# Designing a minibinder against a putative Roseovarius acetyltransferase

The binder covers a mostly helical surface of a putative acetyltransferase from Roseovarius, where leucines, alanines and aromatic rings form a hydrophobic patch bordered by arginines. The structures here are computed, and each effect on binding likewise comes from a calculation rather than an experiment.

Target sequence: MSLRSAKLWHLPQLLHVLWANTRLSPVQARSKFTDAALMLRCVRRGWVWLAKEGDGFLVRDSARVHALYVHPKAQGRGTGQRLMQDTQARTDQLELWVQQDNQRAIRFYEALGFTEVARTDGHGNDEKQPDICMRWQASTGTL

Starting minibinder, 88 residues: DDDDDELTEEELEYLVEILIDMFGIDFGNEDDLTEFIKELLKVFRPPDLSPEEIKKLAKEVAKEFIANKGGKDDAIKFLVEMILKELQ

The binder's first helix lays Tyr14, Leu15, Ile18, Leu19, Met22 and Phe23 across the patch, while its second helix gathers Phe36, Glu39, Leu40 and Val43 around target Phe33. At the charged border, binder Asp5 and Glu11 pair with target Arg45 and Arg44, respectively. Each step mutates the working design, meaning the best binder so far, and is judged against it.

Step 1. Predicted binding with D5A/E11F worsens sharply. Binder Asp5, in the opening loop, and Glu11, in the first helix, both form salt bridges to target arginines, which neither alanine nor phenylalanine can do. The variant has no reliable placement on the target, so lost charge pairing is only a likely cause.

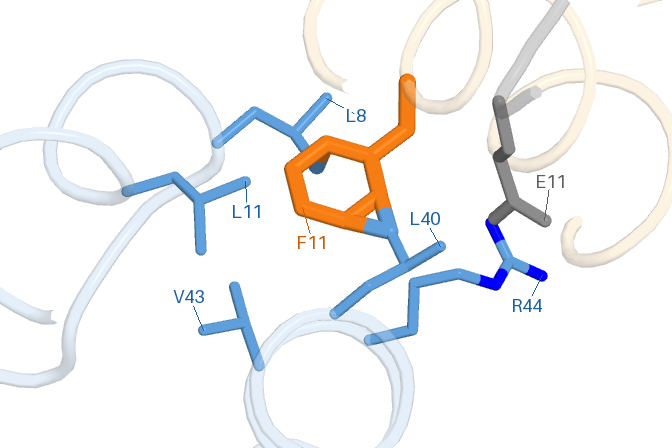
E11F near target Leu40 and Arg44, with the old side chain gray, the new one orange and target residues blue. These views use one predicted model apiece and draw its polar contacts as dashes; some don't hold up in repeat predictions, and the text doesn't count them.

Step 2. All told, the L15K/I18N/V43I variant is predicted to bind far more weakly. Binder Leu15 normally rests against target Ala36, Ala37 and Leu40, Ile18 against target Leu11 and Pro12, and Val43 against target Phe33. The new contacts are uncertain, but burying lysine's charge on a nonpolar surface is probably costly, and the other mutations may add to the loss.

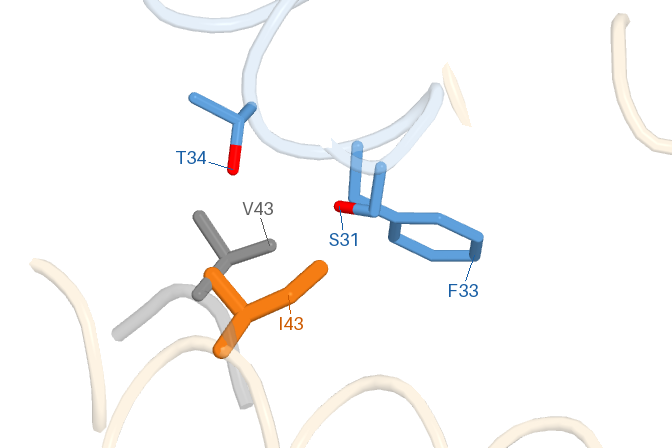
V43I beside target Phe33 and Thr34, overlaid on the earlier pose.

Step 3. By the model's reckoning, L15Q/L40Q is a much weaker binder than the working design. Each contacting helix gives up a leucine, one facing the target's alanines and the other its Phe33. No dependable pose emerges. Glutamine's amide needs hydrogen-bond partners, which these nonpolar side chains cannot offer, and that may explain the result.

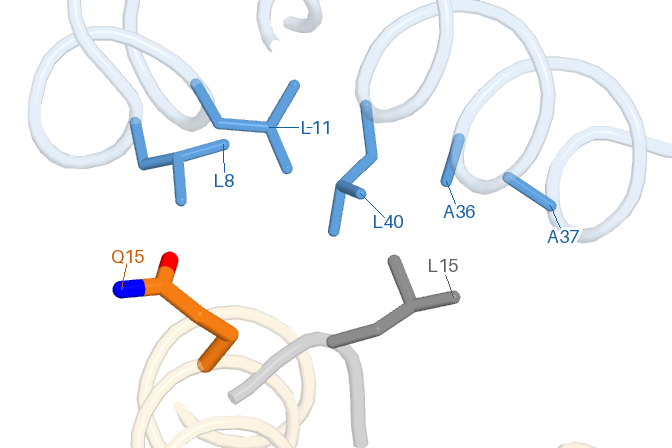
L15Q near target Ala36, Ala37 and Leu40, overlaid on the earlier pose.

Step 4. Modelled binding with D5Y/L19Y worsens. The binder loses the carboxylate that pairs with target Arg45, and its Leu19, which touches target Phe33, becomes a larger ring with a polar tip. Either lost attraction or crowding could be responsible, since the variant's position is too uncertain to tell.

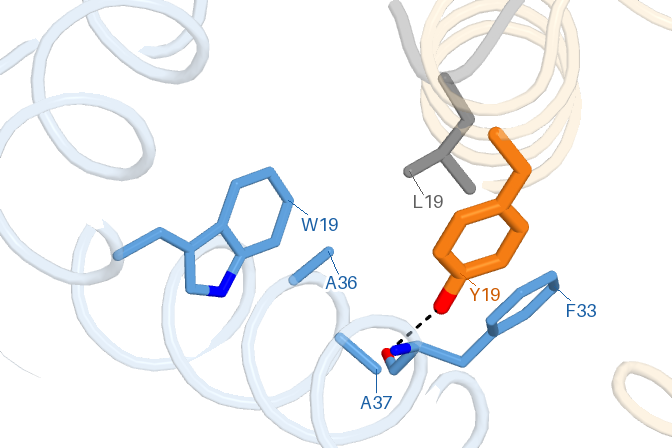
L19Y among target Trp19, Phe33 and Ala36.

Step 5. Overall, the E11K/Y14F variant is expected to bind far more weakly. Lysine puts a positive charge where binder Glu11 pairs with target Arg44, inviting repulsion. Phenylalanine keeps the ring of binder Tyr14 but lacks the hydroxyl for its hydrogen bond to the target Leu8 backbone. Without a trustworthy pose, both explanations remain inferences.

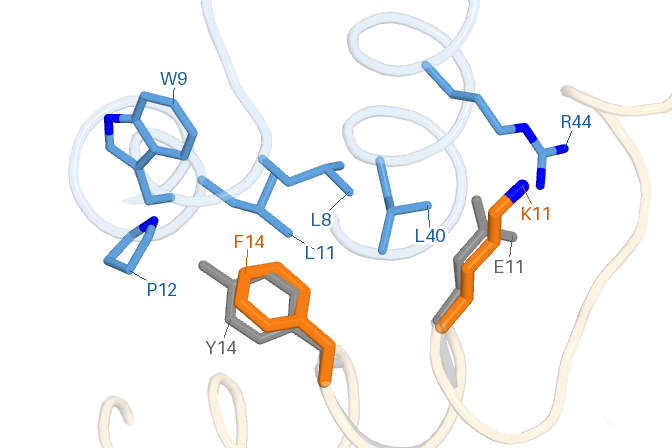
Y14F and E11K near target Leu8, Leu11 and Arg44, overlaid on the earlier pose.

Step 6. The model rates L7V/E39A a much weaker binder than the working design. Binder Leu7 reaches from the opening loop to target Leu40, and binder Glu39 lies against target Phe33. Shorter side chains may leave these surfaces less covered, although the calculation settles on no clear arrangement.

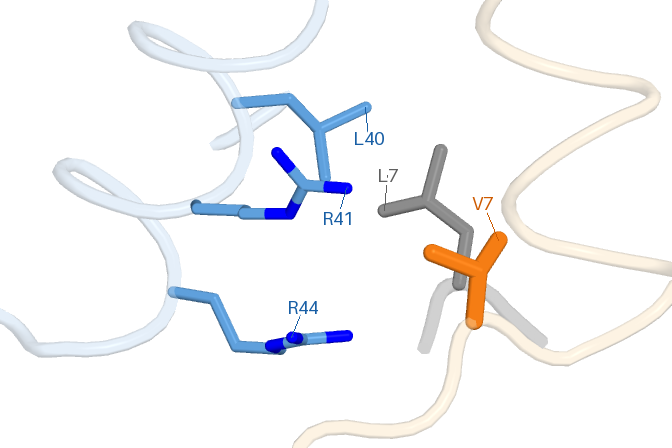
L7V near target Leu40, Arg41 and Arg44, overlaid on the earlier pose.

Step 7. Computed binding with D5K/I18Q declines. Reversing the charge of binder Asp5 would set a lysine beside target Arg41 and Arg45, while glutamine brings a long polar side chain to the contact with target Leu11 and Pro12. Both are plausible mismatches, but the new contacts cannot be assigned.

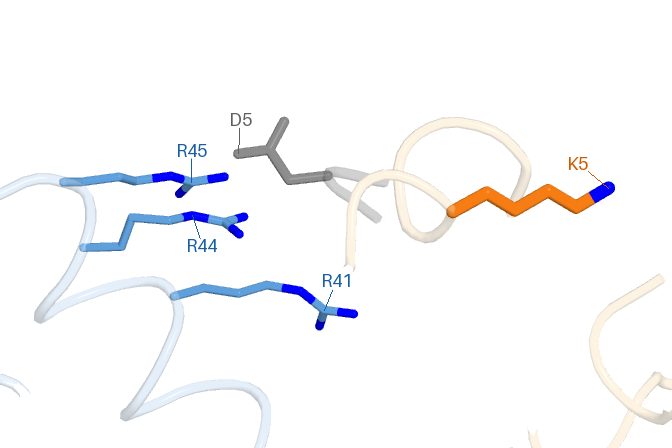
D5K near target Arg41, Arg44 and Arg45, overlaid on the earlier pose.

Step 8. Taken together, E11D/Y14N/V43M is predicted to weaken binding greatly. Aspartate keeps the charge of binder Glu11 with less reach toward target Arg44. Asparagine removes the ring lying against target Leu8 and Leu11, and methionine lengthens the side chain beside target Phe33. The pose is unreliable, and no single mutation can be blamed.

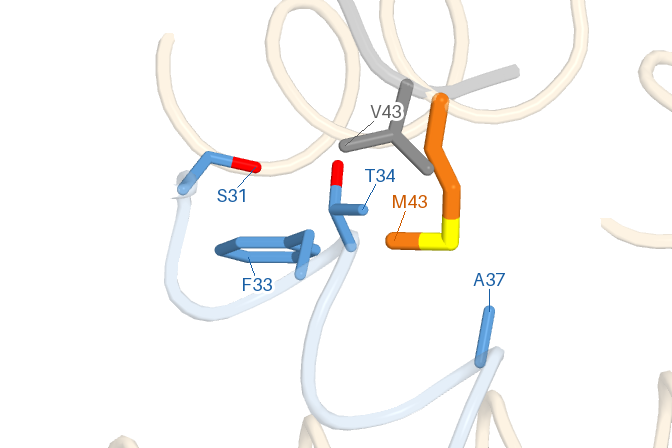
V43M beside target Phe33, Thr34 and Ala37.

Step 9. By the model's estimate, Y14W/F36V binds far more weakly than the working design. Tryptophan replaces the hydrogen-bonding ring of binder Tyr14 with a bulkier one, while valine shrinks a second-helix contact with target Phe33. Both are hydrophobic, which suggests that shape matters too, though there is no firm pose to confirm it.

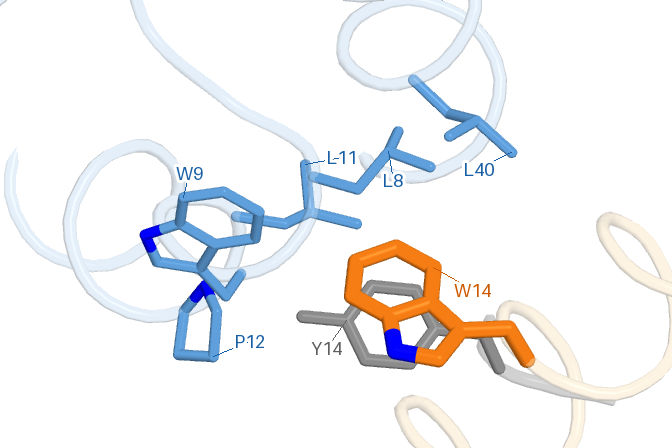
Y14W near target Leu8, Trp9 and Leu11.

Step 10. Predicted binding with V43T/K56E improves. Binder Thr43 touches target Phe33 just as valine does, adding a hydroxyl at nearly the same size. Position 56, in the binder's third helix, has no persistent target contact as either lysine or glutamate. Extra negative charge might suit the arginine-rich site, but the contacts do not explain the gain. This variant becomes the working design.

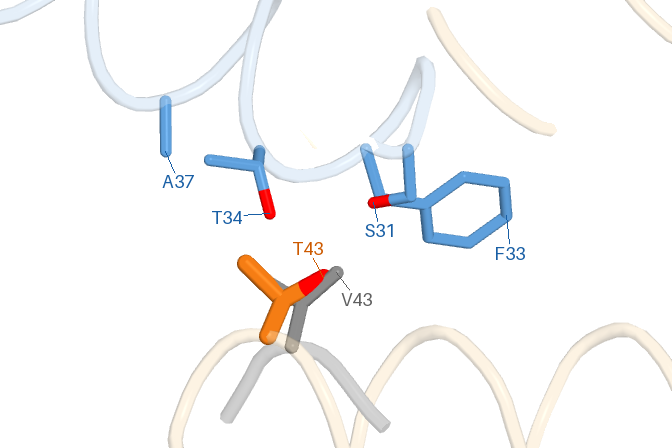
V43T beside target Ser31, Phe33 and Thr34.

Step 11. All told, the D3N/Y14V/I18F/L19Y variant is computed to bind much more weakly. Binder Asp3 has no lasting contact to lose, whereas the other mutations reshape the first helix along its path from target Leu8 to Phe33. The new rings may crowd that face, but the variant cannot be placed with confidence.

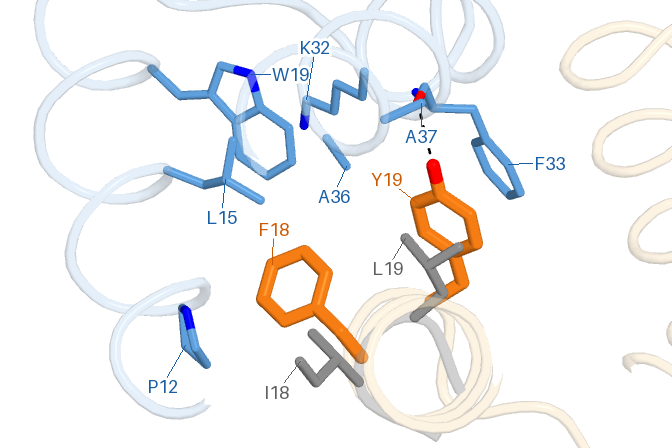
I18F and L19Y near target Pro12, Trp19 and Phe33.

Step 12. In the model, D3Y/E11F/L19F/E39R is a far weaker binder than the working design. It removes three acidic residues, including the partner of target Arg44, and enlarges binder Leu19 and Glu39, both neighbors of target Phe33. Poorer charge matching and crowding are reasonable guesses in the absence of a credible pose.

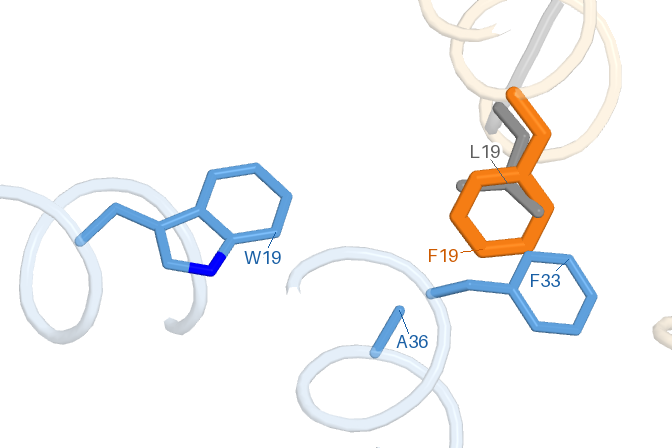
L19F among target Trp19, Phe33 and Ala36.

Step 13. Binding with D3V/E39I is expected to worsen greatly. Of the two binder residues, only Glu39 steadily touches the target, at Phe33. Branched isoleucine may fit poorly there, or the loss of negative charge may matter. The new arrangement is unresolved, leaving the size of the drop unexplained.

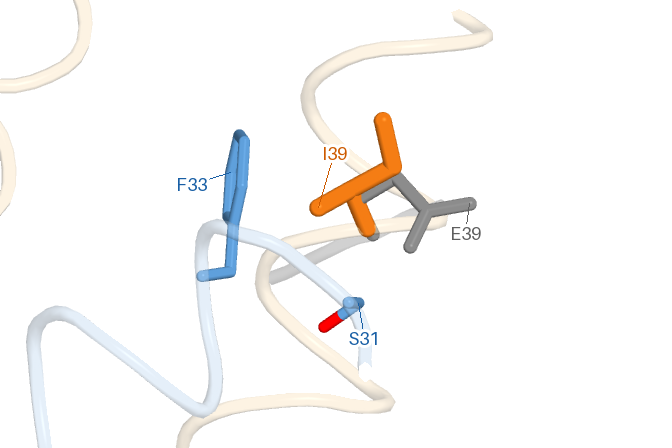
E39I beside target Ser31 and Phe33, overlaid on the earlier pose.

Step 14. On balance, the L7Y/F23L/E39N variant is predicted to bind more strongly. In the working design, binder Leu7 only grazes the target, whereas Tyr7 lies against target Ala37 and Leu40 and hydrogen-bonds to Arg41 and the Ala37 backbone. Binder Leu23 keeps the contact with target Phe33 but here loses Trp19 and Lys32, and binder Asn39 touches target Arg30 as well as Phe33. Binder Leu19 and Met22 also gain contacts with target Ala36 and Pro12, respectively. Tyrosine seems well suited to a boundary between nonpolar and polar surface, though its contribution is not isolated. All three mutations are carried forward.

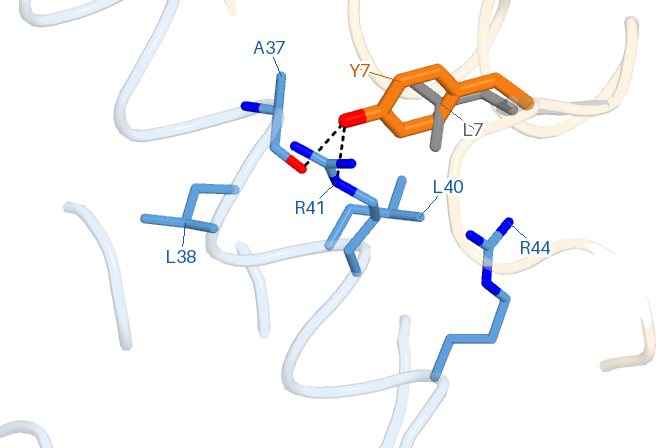
L7Y near target Ala37, Leu40 and Arg41.

Step 15. By the model's reckoning, E35N/K38V/V61A/G70M is a stronger binder than the working design. Binder positions 35 and 38 lie in the second helix, 61 in the third and 70 in a loop, and none holds a target contact before or after. Binder Leu15 even loses touch with target Ala37. The contacts therefore offer no explanation, although an indirect effect on the fold is possible. All four mutations join the working design.

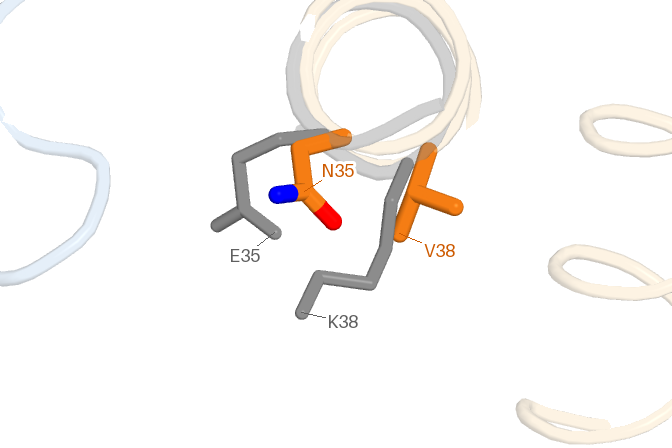
E35N and K38V, with no target residue close enough to draw.

Step 16. Modelled binding with D3A/E11T/F36M worsens sharply. Binder Thr11 touches target Leu40 and Arg44 but cannot keep glutamate's salt bridge. Binder Met36 still meets target Phe33, and position 3 stays uninvolved. Elsewhere, binder Tyr7 loses its hydrogen bond to target Arg41 and binder Ile18 leaves target Leu11, although binder Leu15 regains target Ala37. A looser hold on the arginines is a likely cause.

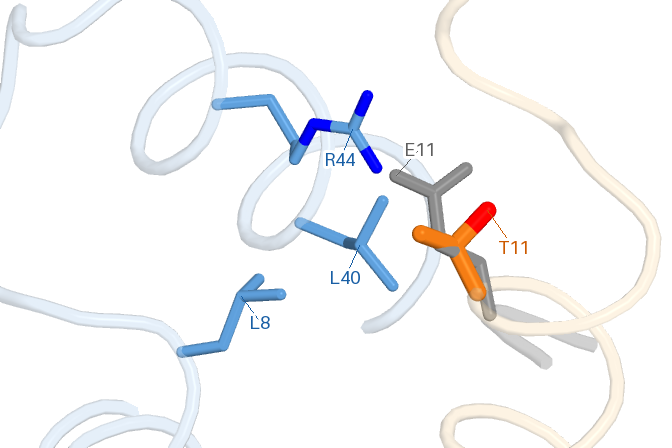
E11T near target Leu8, Leu40 and Arg44.

Step 17. Overall, the Y14I/F44L/R45K variant is predicted to bind more weakly. Binder Ile14 still touches target Leu8 but loses tyrosine's hydrogen bond and its contact with target Leu11. In the second helix, Leu44 gives up the phenylalanine's contact with target Ala37, while binder loop position 45 has no steady partner either way. Binder Tyr7 also parts from target Ala37, and binder Leu15 from target Leu40, suggesting a loosening across the middle of the site.

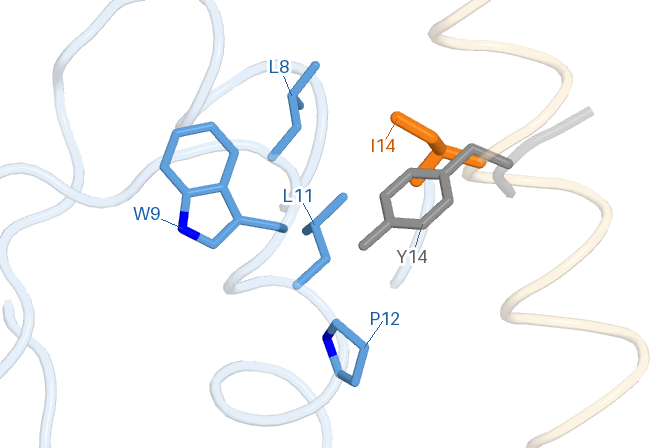
Y14I near target Leu8, Leu11 and Pro12.

Step 18. The model finds E6K/Y14V/I18T about as good a binder as the working design. Binder loop position 6 loses its backbone hydrogen bond to target Arg44 and now only brushes it. Val14 keeps target Leu8 and Leu11 covered without tyrosine's hydrogen bond, Thr18 retains only target Pro12, and binder Tyr7 leaves target Ala37. New contacts may compensate, as binder Glu10 and Glu11 reach target Leu8 and binder Leu15 reaches target Leu11. The mutations are not kept.

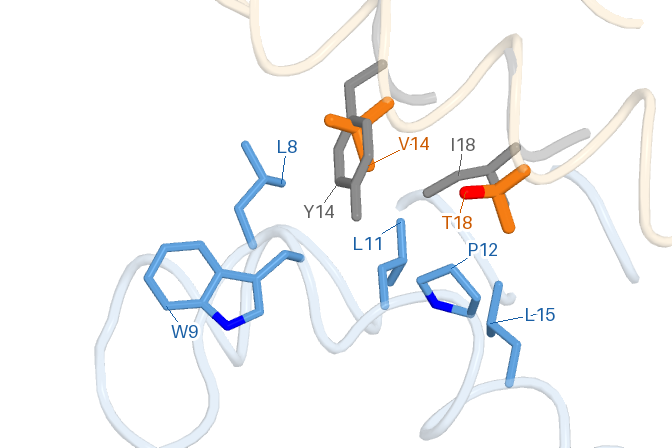
Y14V and I18T near target Leu8, Leu11 and Pro12.

Step 19. Computed binding with D4N/L23M/L40V/F44A falls steeply. Binder Asp4 merely skims the target's arginines, but Leu23 meets target Trp19, Lys32 and Phe33, binder Leu40 meets target Phe33, and Phe44 meets target Ala37. None of the replacements holds a contact, and binder Phe36 and Asn39 also leave target Phe33. Binder Leu15 gains target Phe33 and Ala37, and binder Leu19 gains target Trp19, apparently too little to offset the second helix's lost grip.

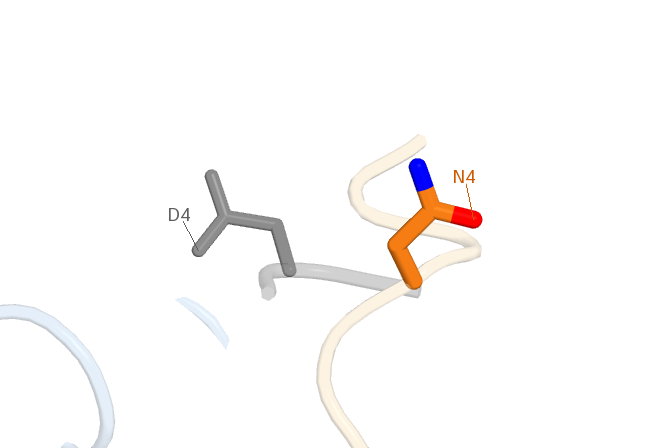
D4N, with the old binder overlaid on the new pose and no target residue close enough to draw.

The best design is the one from step 15, which carries L7Y/F23L/E35N/K38V/E39N/V43T/K56E/V61A/G70M. It is predicted to bind far better than the starting design, and its interface is modelled with confidence.

Final sequence: DDDDDEYTEEELEYLVEILIDMLGIDFGNEDDLTNFIVNLLKTFRPPDLSPEEIKELAKEAAKEFIANKMGKDDAIKFLVEMILKELQ

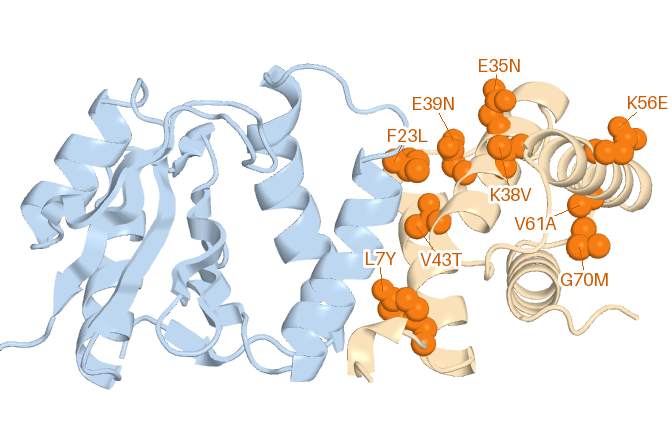
The final complex, with the target pale blue, the binder pale orange and side chains that differ from the start as orange spheres.

The predictions favor a binder with a nonpolar stripe along its first helix: Leu15 against target Ala36 and Leu40, Leu19 against target Phe33 and Ala36, and Met22 and Leu23 around target Trp19. Variants with a polar residue at binder position 15 or an aromatic one at 19 all fare worse. Binder Tyr14 and Ile18 cover target Leu8, Leu11 and Pro12, but seem more negotiable, since valine and threonine serve about as well in one combination.

On the second helix, the favored design surrounds target Phe33 with hydrophobic Phe36 and Leu40 and small, polar Asn39 and Thr43, while Phe44 covers target Ala37. Variants that shrink those large hydrophobic residues or enlarge position 43 are predicted to lose affinity.

At the target's arginine border, the predictions favor binder Glu11 for its salt bridge to Arg44 and binder Tyr7 for its hydrogen bonds to Arg41 and the Ala37 backbone. Every variant that replaces Glu11 fares far worse, even with aspartate, and those that replace Asp5 in the starting design also decline, so removing or reversing these charges looks best avoided. Because every step changes several residues, these preferences are inferred from combinations rather than established one position at a time.